# A nanobody against the helix and strand surface of a bacterial monooxygenase

The surface covered by the binder on this bacterial monooxygenase ran from a helical patch, through a short loop, to a strand. The helices presented aromatic side chains among charged ones, the loop offered proline and leucine, and the strand offered backbone hydrogen-bonding groups beside valine and arginine side chains. The binder was a nanobody (VHH) of 112 residues.

Target sequence: MSLHVVAELRAASGQEDRLRTTLEALIEPSLAEEGAISYQPFVDPNDPRHWVMVEEWTDNDALEAHFRTPHFQHAAKVLEDVLAEPLVVRRLTPA

Starting binder: EVQLVESGGGLVQAGGSLRLSCVASGIIIENDEMAWYRQPPGNERDWVATILMEYVFRADSVKGRFTVSRDNAKNTLYLQMNSLEPEDTATYYCWDNDNRIWGQGTLVTVSS

Residues are numbered sequentially along each chain, not by an antibody scheme. All structures and binding outcomes were computed, and none was measured. Each design was made from the best one so far, called the reference, which at first was the starting binder.

## CDR2 and CDR3 across the site

Design 1 carried F57->Y + D98->N, and its contact with the target was predicted to weaken. Binder F57, in CDR2, had rested against target L79, E80 and L87, whereas tyrosine no longer reached L87. In CDR3, the salt bridge from D98 to target R91 became a hydrogen bond from a neutral amide. Either the lost charge or a hydroxyl placed among leucines could have been the cost.

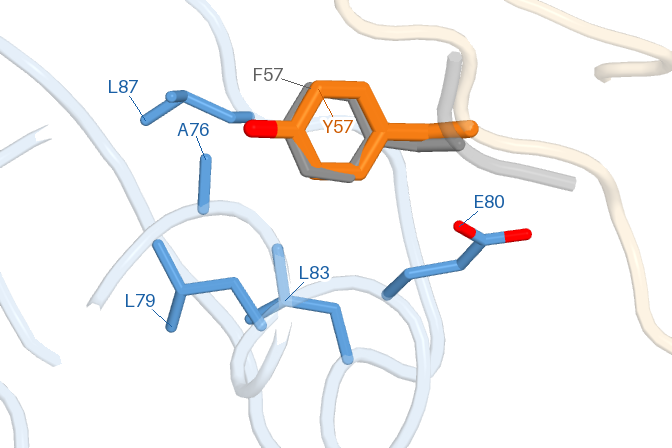
Binder F57->Y near target L79, E80 and L87, with the old side chain in gray, the new one in orange and target residues in blue. In every panel, a dashed line is a polar contact in that particular model; some don't hold up in repeat predictions, and the text doesn't count them.

In design 2, L52->V + V56->Y + R100->Q was expected to make the binder far less potent than the reference. Valine kept the contact of position 52 with target F67, and position 56 still only grazed target E80. Glutamine lay against target R90, removing a close approach of positive charges, and binder R58 gained a salt bridge to target E80. These contacts did not explain so large a drop.

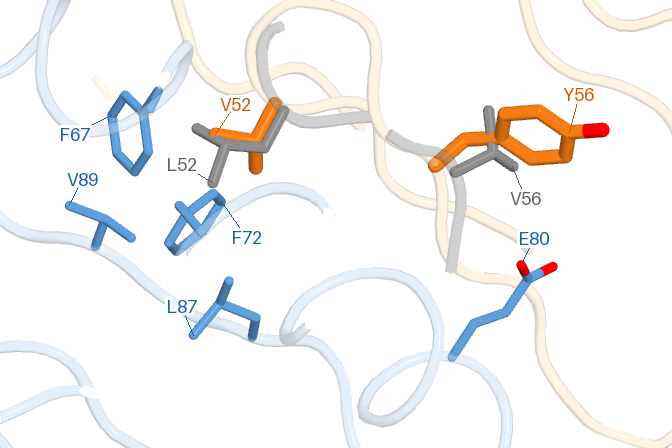
Binder L52->V + V56->Y, shown with target F67, F72, E80 and V89.

Design 3, N97->G + D98->Q + R100->I, was modelled as a looser binder than the reference. Glycine gave up the hydrogen bond from N97 to the backbone of target V89, glutamine touched target R91 without a salt bridge, and isoleucine found no lasting partner. Binder M53 gained contact with target E64 and binder R58 paired with target E80, apparently too little to offset the release of CDR3 from the strand.

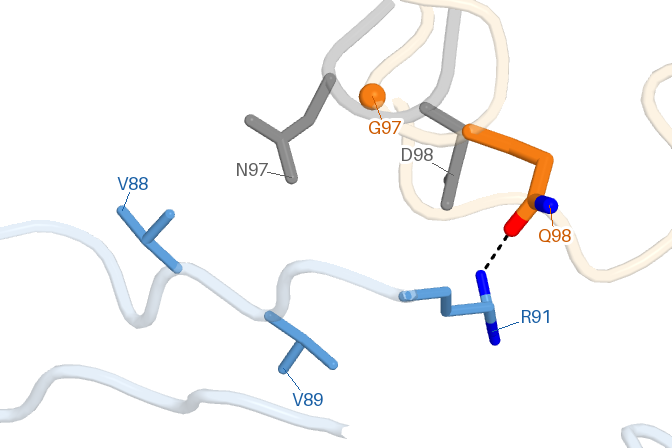
Binder N97->G + D98->Q beside target V88, V89 and R91.

## Position 57 and the target leucines

Predicted affinity after V56->H + F57->L, design 4, stood far below that of the reference. Histidine stayed at the margin of target E80, as valine had. Leucine kept target E80 and L87 but lost L79, while binder M53 traded target R68 for E64. Leucine is hydrophobic but smaller than a phenyl ring, and may have been unable to span this patch.

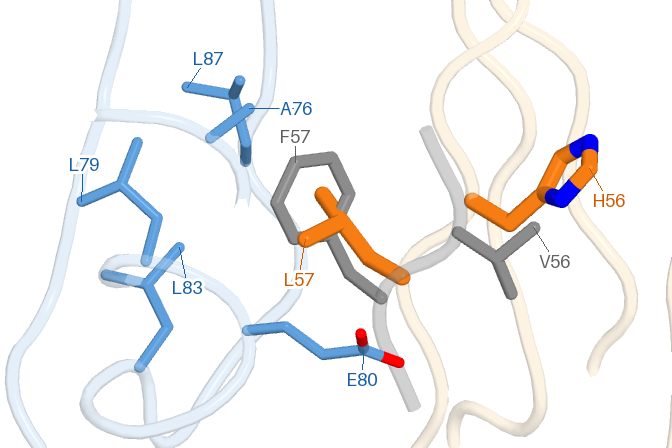
Binder V56->H + F57->L with target A76, L79, E80 and L87.

With E33->Y + F57->Y, design 5, contact with the target was predicted to weaken greatly. In the reference, E33 of CDR1 was hydrogen-bonded to the backbone of target V89, and binder F57 lay across target L79, E80 and L87. The mutant could not be placed reliably on the target, so there were no new contacts to interpret. Crowding of the strand by a tyrosine at 33 was one possibility.

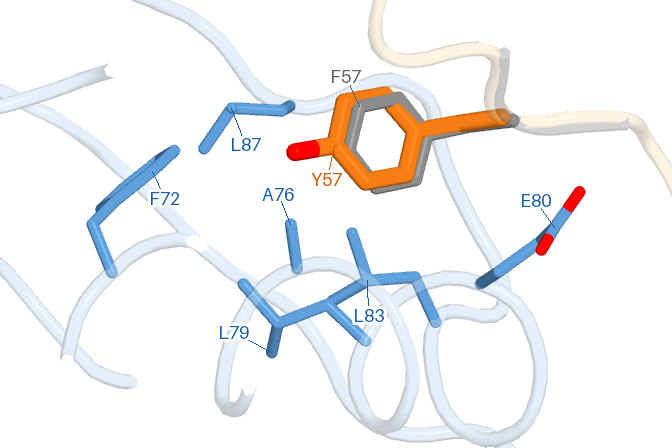
Binder F57->Y, shown with target A76, L79, E80, L83 and L87.

## Position 33 and the target strand

Design 6, E33->I + T50->K, was computed to bind much less potently than the reference. Isoleucine sat against target V89, but its side chain could not form a hydrogen bond. Binder T50 had only brushed target P86 and L87, while the longer lysine leaned on P86 and bonded to the backbone of L87. Despite further new contacts with target F72 and E80, binder F57 lost target L87. A charge in this largely nonpolar spot may have added to the cost of replacing E33.

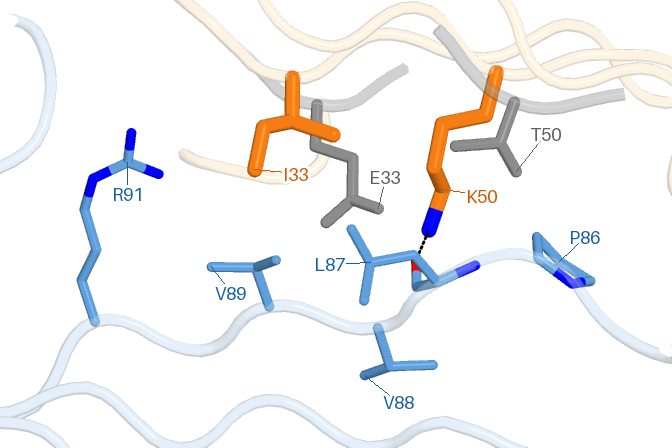
Binder E33->I + T50->K along target P86, L87, V88 and V89.

For design 7, E33->V + T50->L + V56->H, the prediction was a looser binder than the reference. Valine likewise replaced the bond to target V89 with a nonpolar contact, and positions 50 and 56 remained peripheral. Gains elsewhere included a hydrogen bond from binder N31 to target E64 and a salt bridge from binder K63 to target D81. The lost bond to the strand was the clearest suspect, though it was not tested alone.

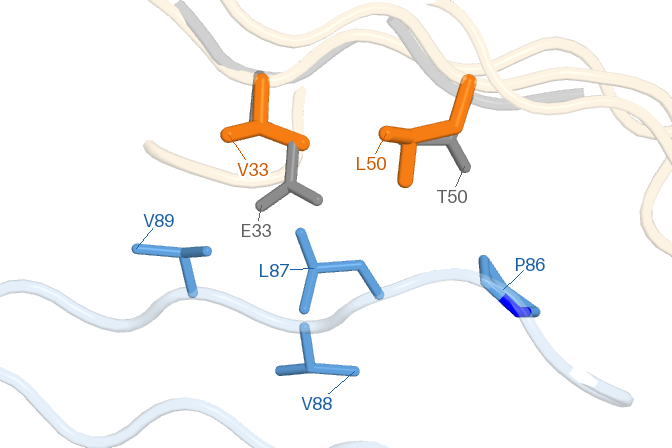
Binder E33->V + T50->L facing target P86, L87, V88 and V89.

Computed affinity after E33->D + F57->I + D98->E, design 8, lay far below that of the reference. The shorter acid at 33 left the backbone of target V89 for a salt bridge with target R91, which binder E98 also engaged. Isoleucine at 57 lost target L79. On the helical side, binder L52 came off target F67, and binder Y55 lost both target F72 and its bond to the F67 backbone. Preserving charge and hydrophobic character had not preserved the fit. The starting binder remained the reference.

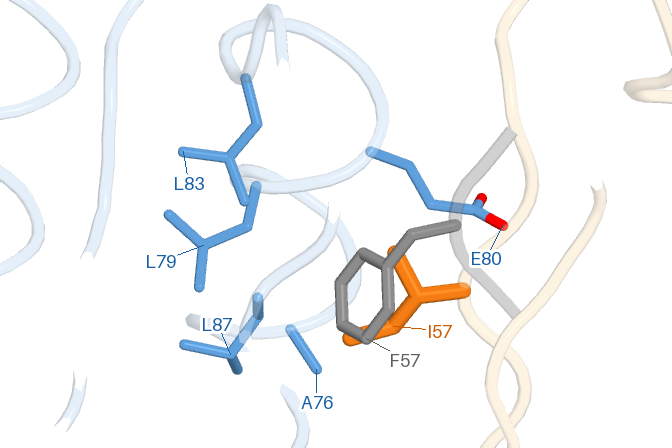
Binder F57->I near target L79, E80, L83 and L87.

## CDR2 and the helical patch

When Y55->P + F57->L + D98->I was applied in design 9, modelled binding weakened sharply. Binder Y55 had covered target F72, Q73 and A76 and bonded to the backbone of F67. Proline, which is smaller and restricts its own backbone, touched only F72. Leucine at 57 lost target L87 this time, and isoleucine at 98 met target R91 with no charge to offer. Binder E33 turned from target V89 to R91, so the damage seemed spread across the site.

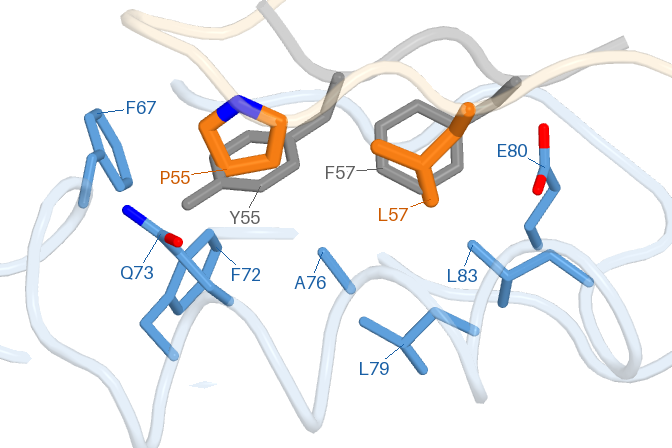
Binder Y55->P + F57->L with target F67, F72, Q73, A76 and L79.

Design 10, T50->M + Y55->I, was expected to be about as potent as the reference. Isoleucine kept target F72, Q73 and A76 without the hydrogen bond to F67, and methionine settled onto target P86 and L87. Binder F57 exchanged target L87 for A76. Better coverage of the loop by position 50 may have balanced the losses, or the tyrosine bond may have mattered little. Neither mutation was carried forward.

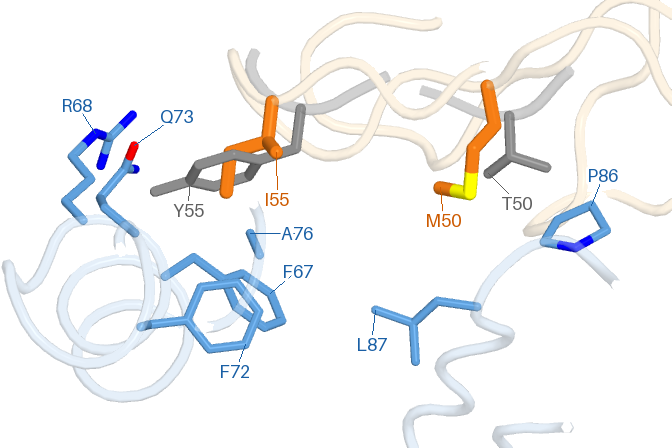
Binder T50->M + Y55->I with target F67, F72, Q73, A76, P86 and L87.

Design 11, N31->H + L52->G + V56->R, came out as a far looser predicted binder than the reference. Binder N31 had touched target E64, L52 had rested on target F67, and V56 had skimmed target E80. The mutant gave no trustworthy bound arrangement. Glycine removed a hydrophobic side chain and could have made CDR2 more flexible, but its effect could not be separated from the others.

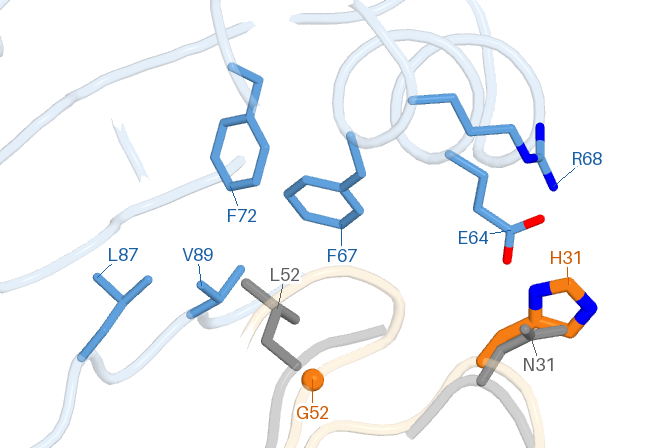
Binder N31->H + L52->G, shown with target E64, F67, R68 and F72.

Predicted affinity after T50->S + M53->F + N97->I, design 12, stood above that of the reference. Phenylalanine at 53 kept target F67 and R68 and added E64, plausibly because a flat ring suits both an aromatic neighbour and the carbon stems of charged residues. Position 97 lost its bond to target V89, but isoleucine lay against target V88 and made a backbone hydrogen bond to R90. Serine at 50 stayed peripheral.

Binder W47, in the framework, and F57 both gained target L83. Binder D98 lost its salt bridge to target R91, and binder F57 and K63 lost contacts with target E80. This suggested that added nonpolar contact could outweigh some polar pairing, although no single mutation could be credited. Design 12 became the reference, with all three mutations kept.

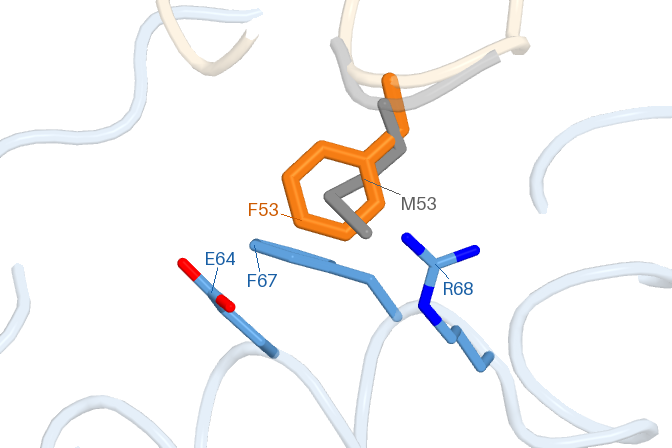
Binder M53->F beside target E64, F67 and R68.

With L52->M + V56->N added in design 13, contact with the target was predicted to strengthen. Leucine had touched only target F67, whereas methionine reached F67, F72 and V89. Its longer, unbranched side chain appeared to fill the hydrophobic space between helix and strand. Asparagine at 56 hardly engaged target E80, so the contacts pointed to position 52, though an effect of N56 on loop shape was not excluded. This design became the reference.

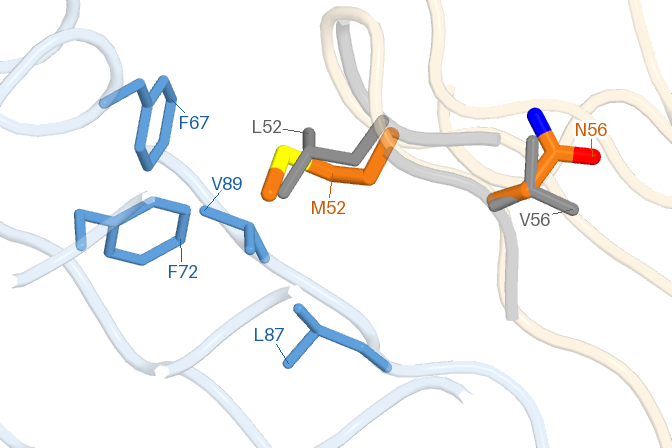
Binder L52->M + V56->N with target F67, F72, L87 and V89.

## CDR3 and the charged rim

In design 14, I97->Y + D98->W was expected to leave the binder far less potent than the reference. Tyrosine retained the contacts of I97 with target P86 and V88, but not the backbone bond to R90. Binder D98 had been only loosely near target V89 and R90, while tryptophan lay against R91. Binder W47 also lost target L83 and A84. Adjacent bulky rings may have disturbed the seating of the binder along the strand and loop.

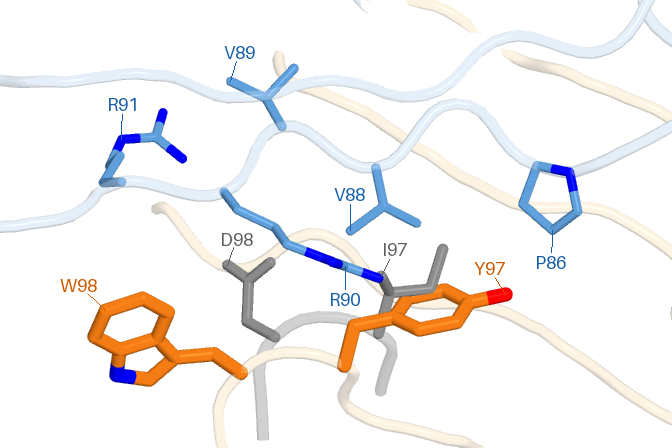
Binder I97->Y + D98->W along target P86, V88, R90 and R91.

Design 15, S50->R + R100->Y, was modelled as much looser than the reference. Binder S50 had made only glancing contact with target P86, and binder R100 had sat near the like charge of target R90. No dependable complex emerged for the mutant. Together with the lysine in design 6, this hinted that a long positive side chain fitted poorly at 50, although both came with another mutation.

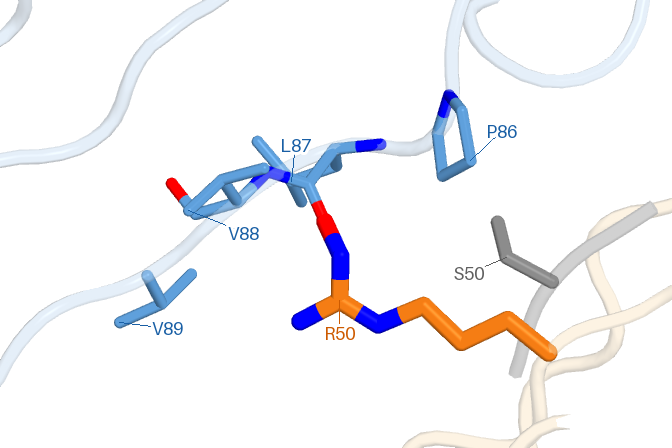
Binder S50->R, shown with target P86, L87, V88 and V89.

Computed affinity after Y55->R + R58->M + D98->G, design 16, fell far below that of the reference. Arginine at 55 left target F67 and F72, instead bonding to Q73, touching A76 and K77, and forming a salt bridge with E80. Binder R58 had paired with that glutamate in the reference, but neither M58 nor G98 held a stable contact. The binder shifted, with M52 losing target F67 and E33 losing its bond to target V89. The new polar contacts apparently could not make up for that displacement.

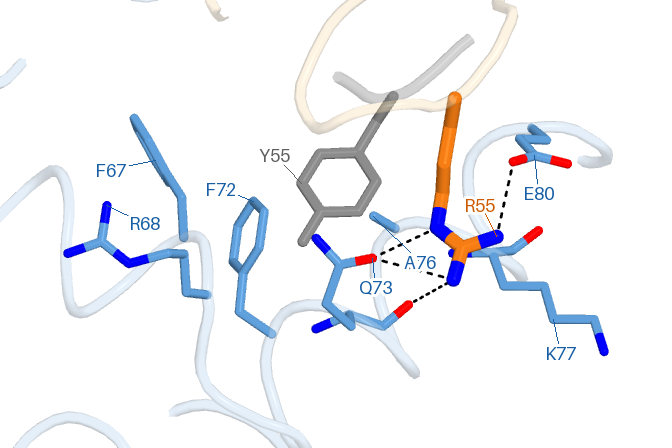
Binder Y55->R with target F67, F72, Q73, A76, K77 and E80.

## Position 97 on the strand, together with CDR2

When N56->T + I97->N was applied in design 17, binding was predicted to weaken. Position 56 remained at the fringe of target E80. Asparagine at 97 scarcely reached target V88, lost P86 and the backbone bond to R90, and did not recover its original bond to V89. This supported a role for isoleucine at 97, with the caveat that position 56 had changed too.

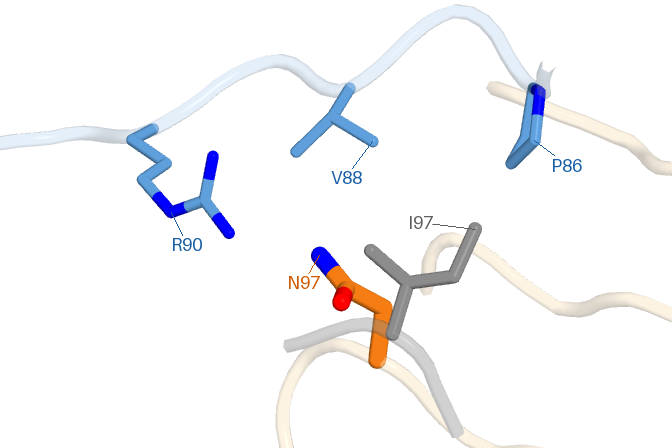
Binder I97->N near target P86, V88 and R90.

Design 18, M52->F + I97->F, was computed to be less potent than the reference. The ring at 52 kept target F67 and V89 but exchanged F72 for L87. The ring at 97 kept only target P86, giving up V88 and the bond to R90. Binder E33 lost its bond to target V89 and binder W47 lost target L83, despite gains around target E80 and D81. Side-chain shape seemed to matter here as well as hydrophobicity.

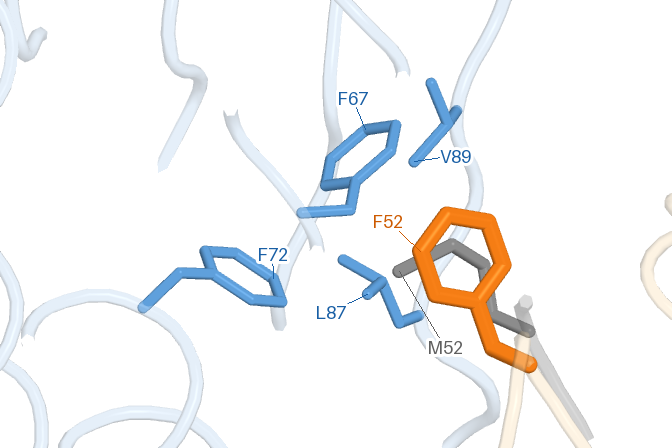
Binder M52->F among target F67, F72, L87 and V89.

## The whole interface

The best binder was design 13, which carried T50->S + L52->M + M53->F + V56->N + N97->I. It was predicted to bind far better than the starting binder, and its interface was modelled with confidence.

Final binder: EVQLVESGGGLVQAGGSLRLSCVASGIIIENDEMAWYRQPPGNERDWVASIMFEYNFRADSVKGRFTVSRDNAKNTLYLQMNSLEPEDTATYYCWDIDNRIWGQGTLVTVSS

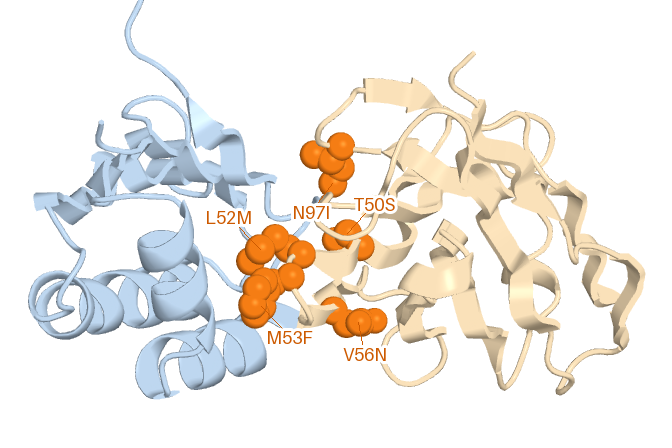
The final complex, with the target in pale blue, the binder in pale orange and side chains that differ from the start as orange spheres.

Against the helices and loop, the predictions favored a broad hydrophobic face. On the binder, this meant a flexible methionine at 52 joining target F67, F72 and V89, a phenylalanine at 53 over target E64, F67 and R68, and a phenylalanine at 57 among target L79, L83 and L87. Position 55 did best with enough nonpolar bulk to cover target F72, Q73 and A76, supplied by tyrosine or, alongside M50, by isoleucine. Binder W47, never varied, covered the target loop, and binder R58 paired with target E80.

Along the strand, the predictions favored glutamate at binder position 33, bonded to the backbone of target V89, and isoleucine at 97, resting on target P86 and V88 with a backbone bond to R90. They disfavored designs that replaced binder E33 or F57, or that placed a long positive residue at 50, a smaller residue at 52, proline or arginine at 55, or an aromatic ring at 97. Because mutations always came in groups, these preferences remained inferences. New salt bridges to target E80 or R91 appeared in many designs predicted to be weaker, and seemed a poor substitute for close nonpolar fit and hydrogen bonds to the strand.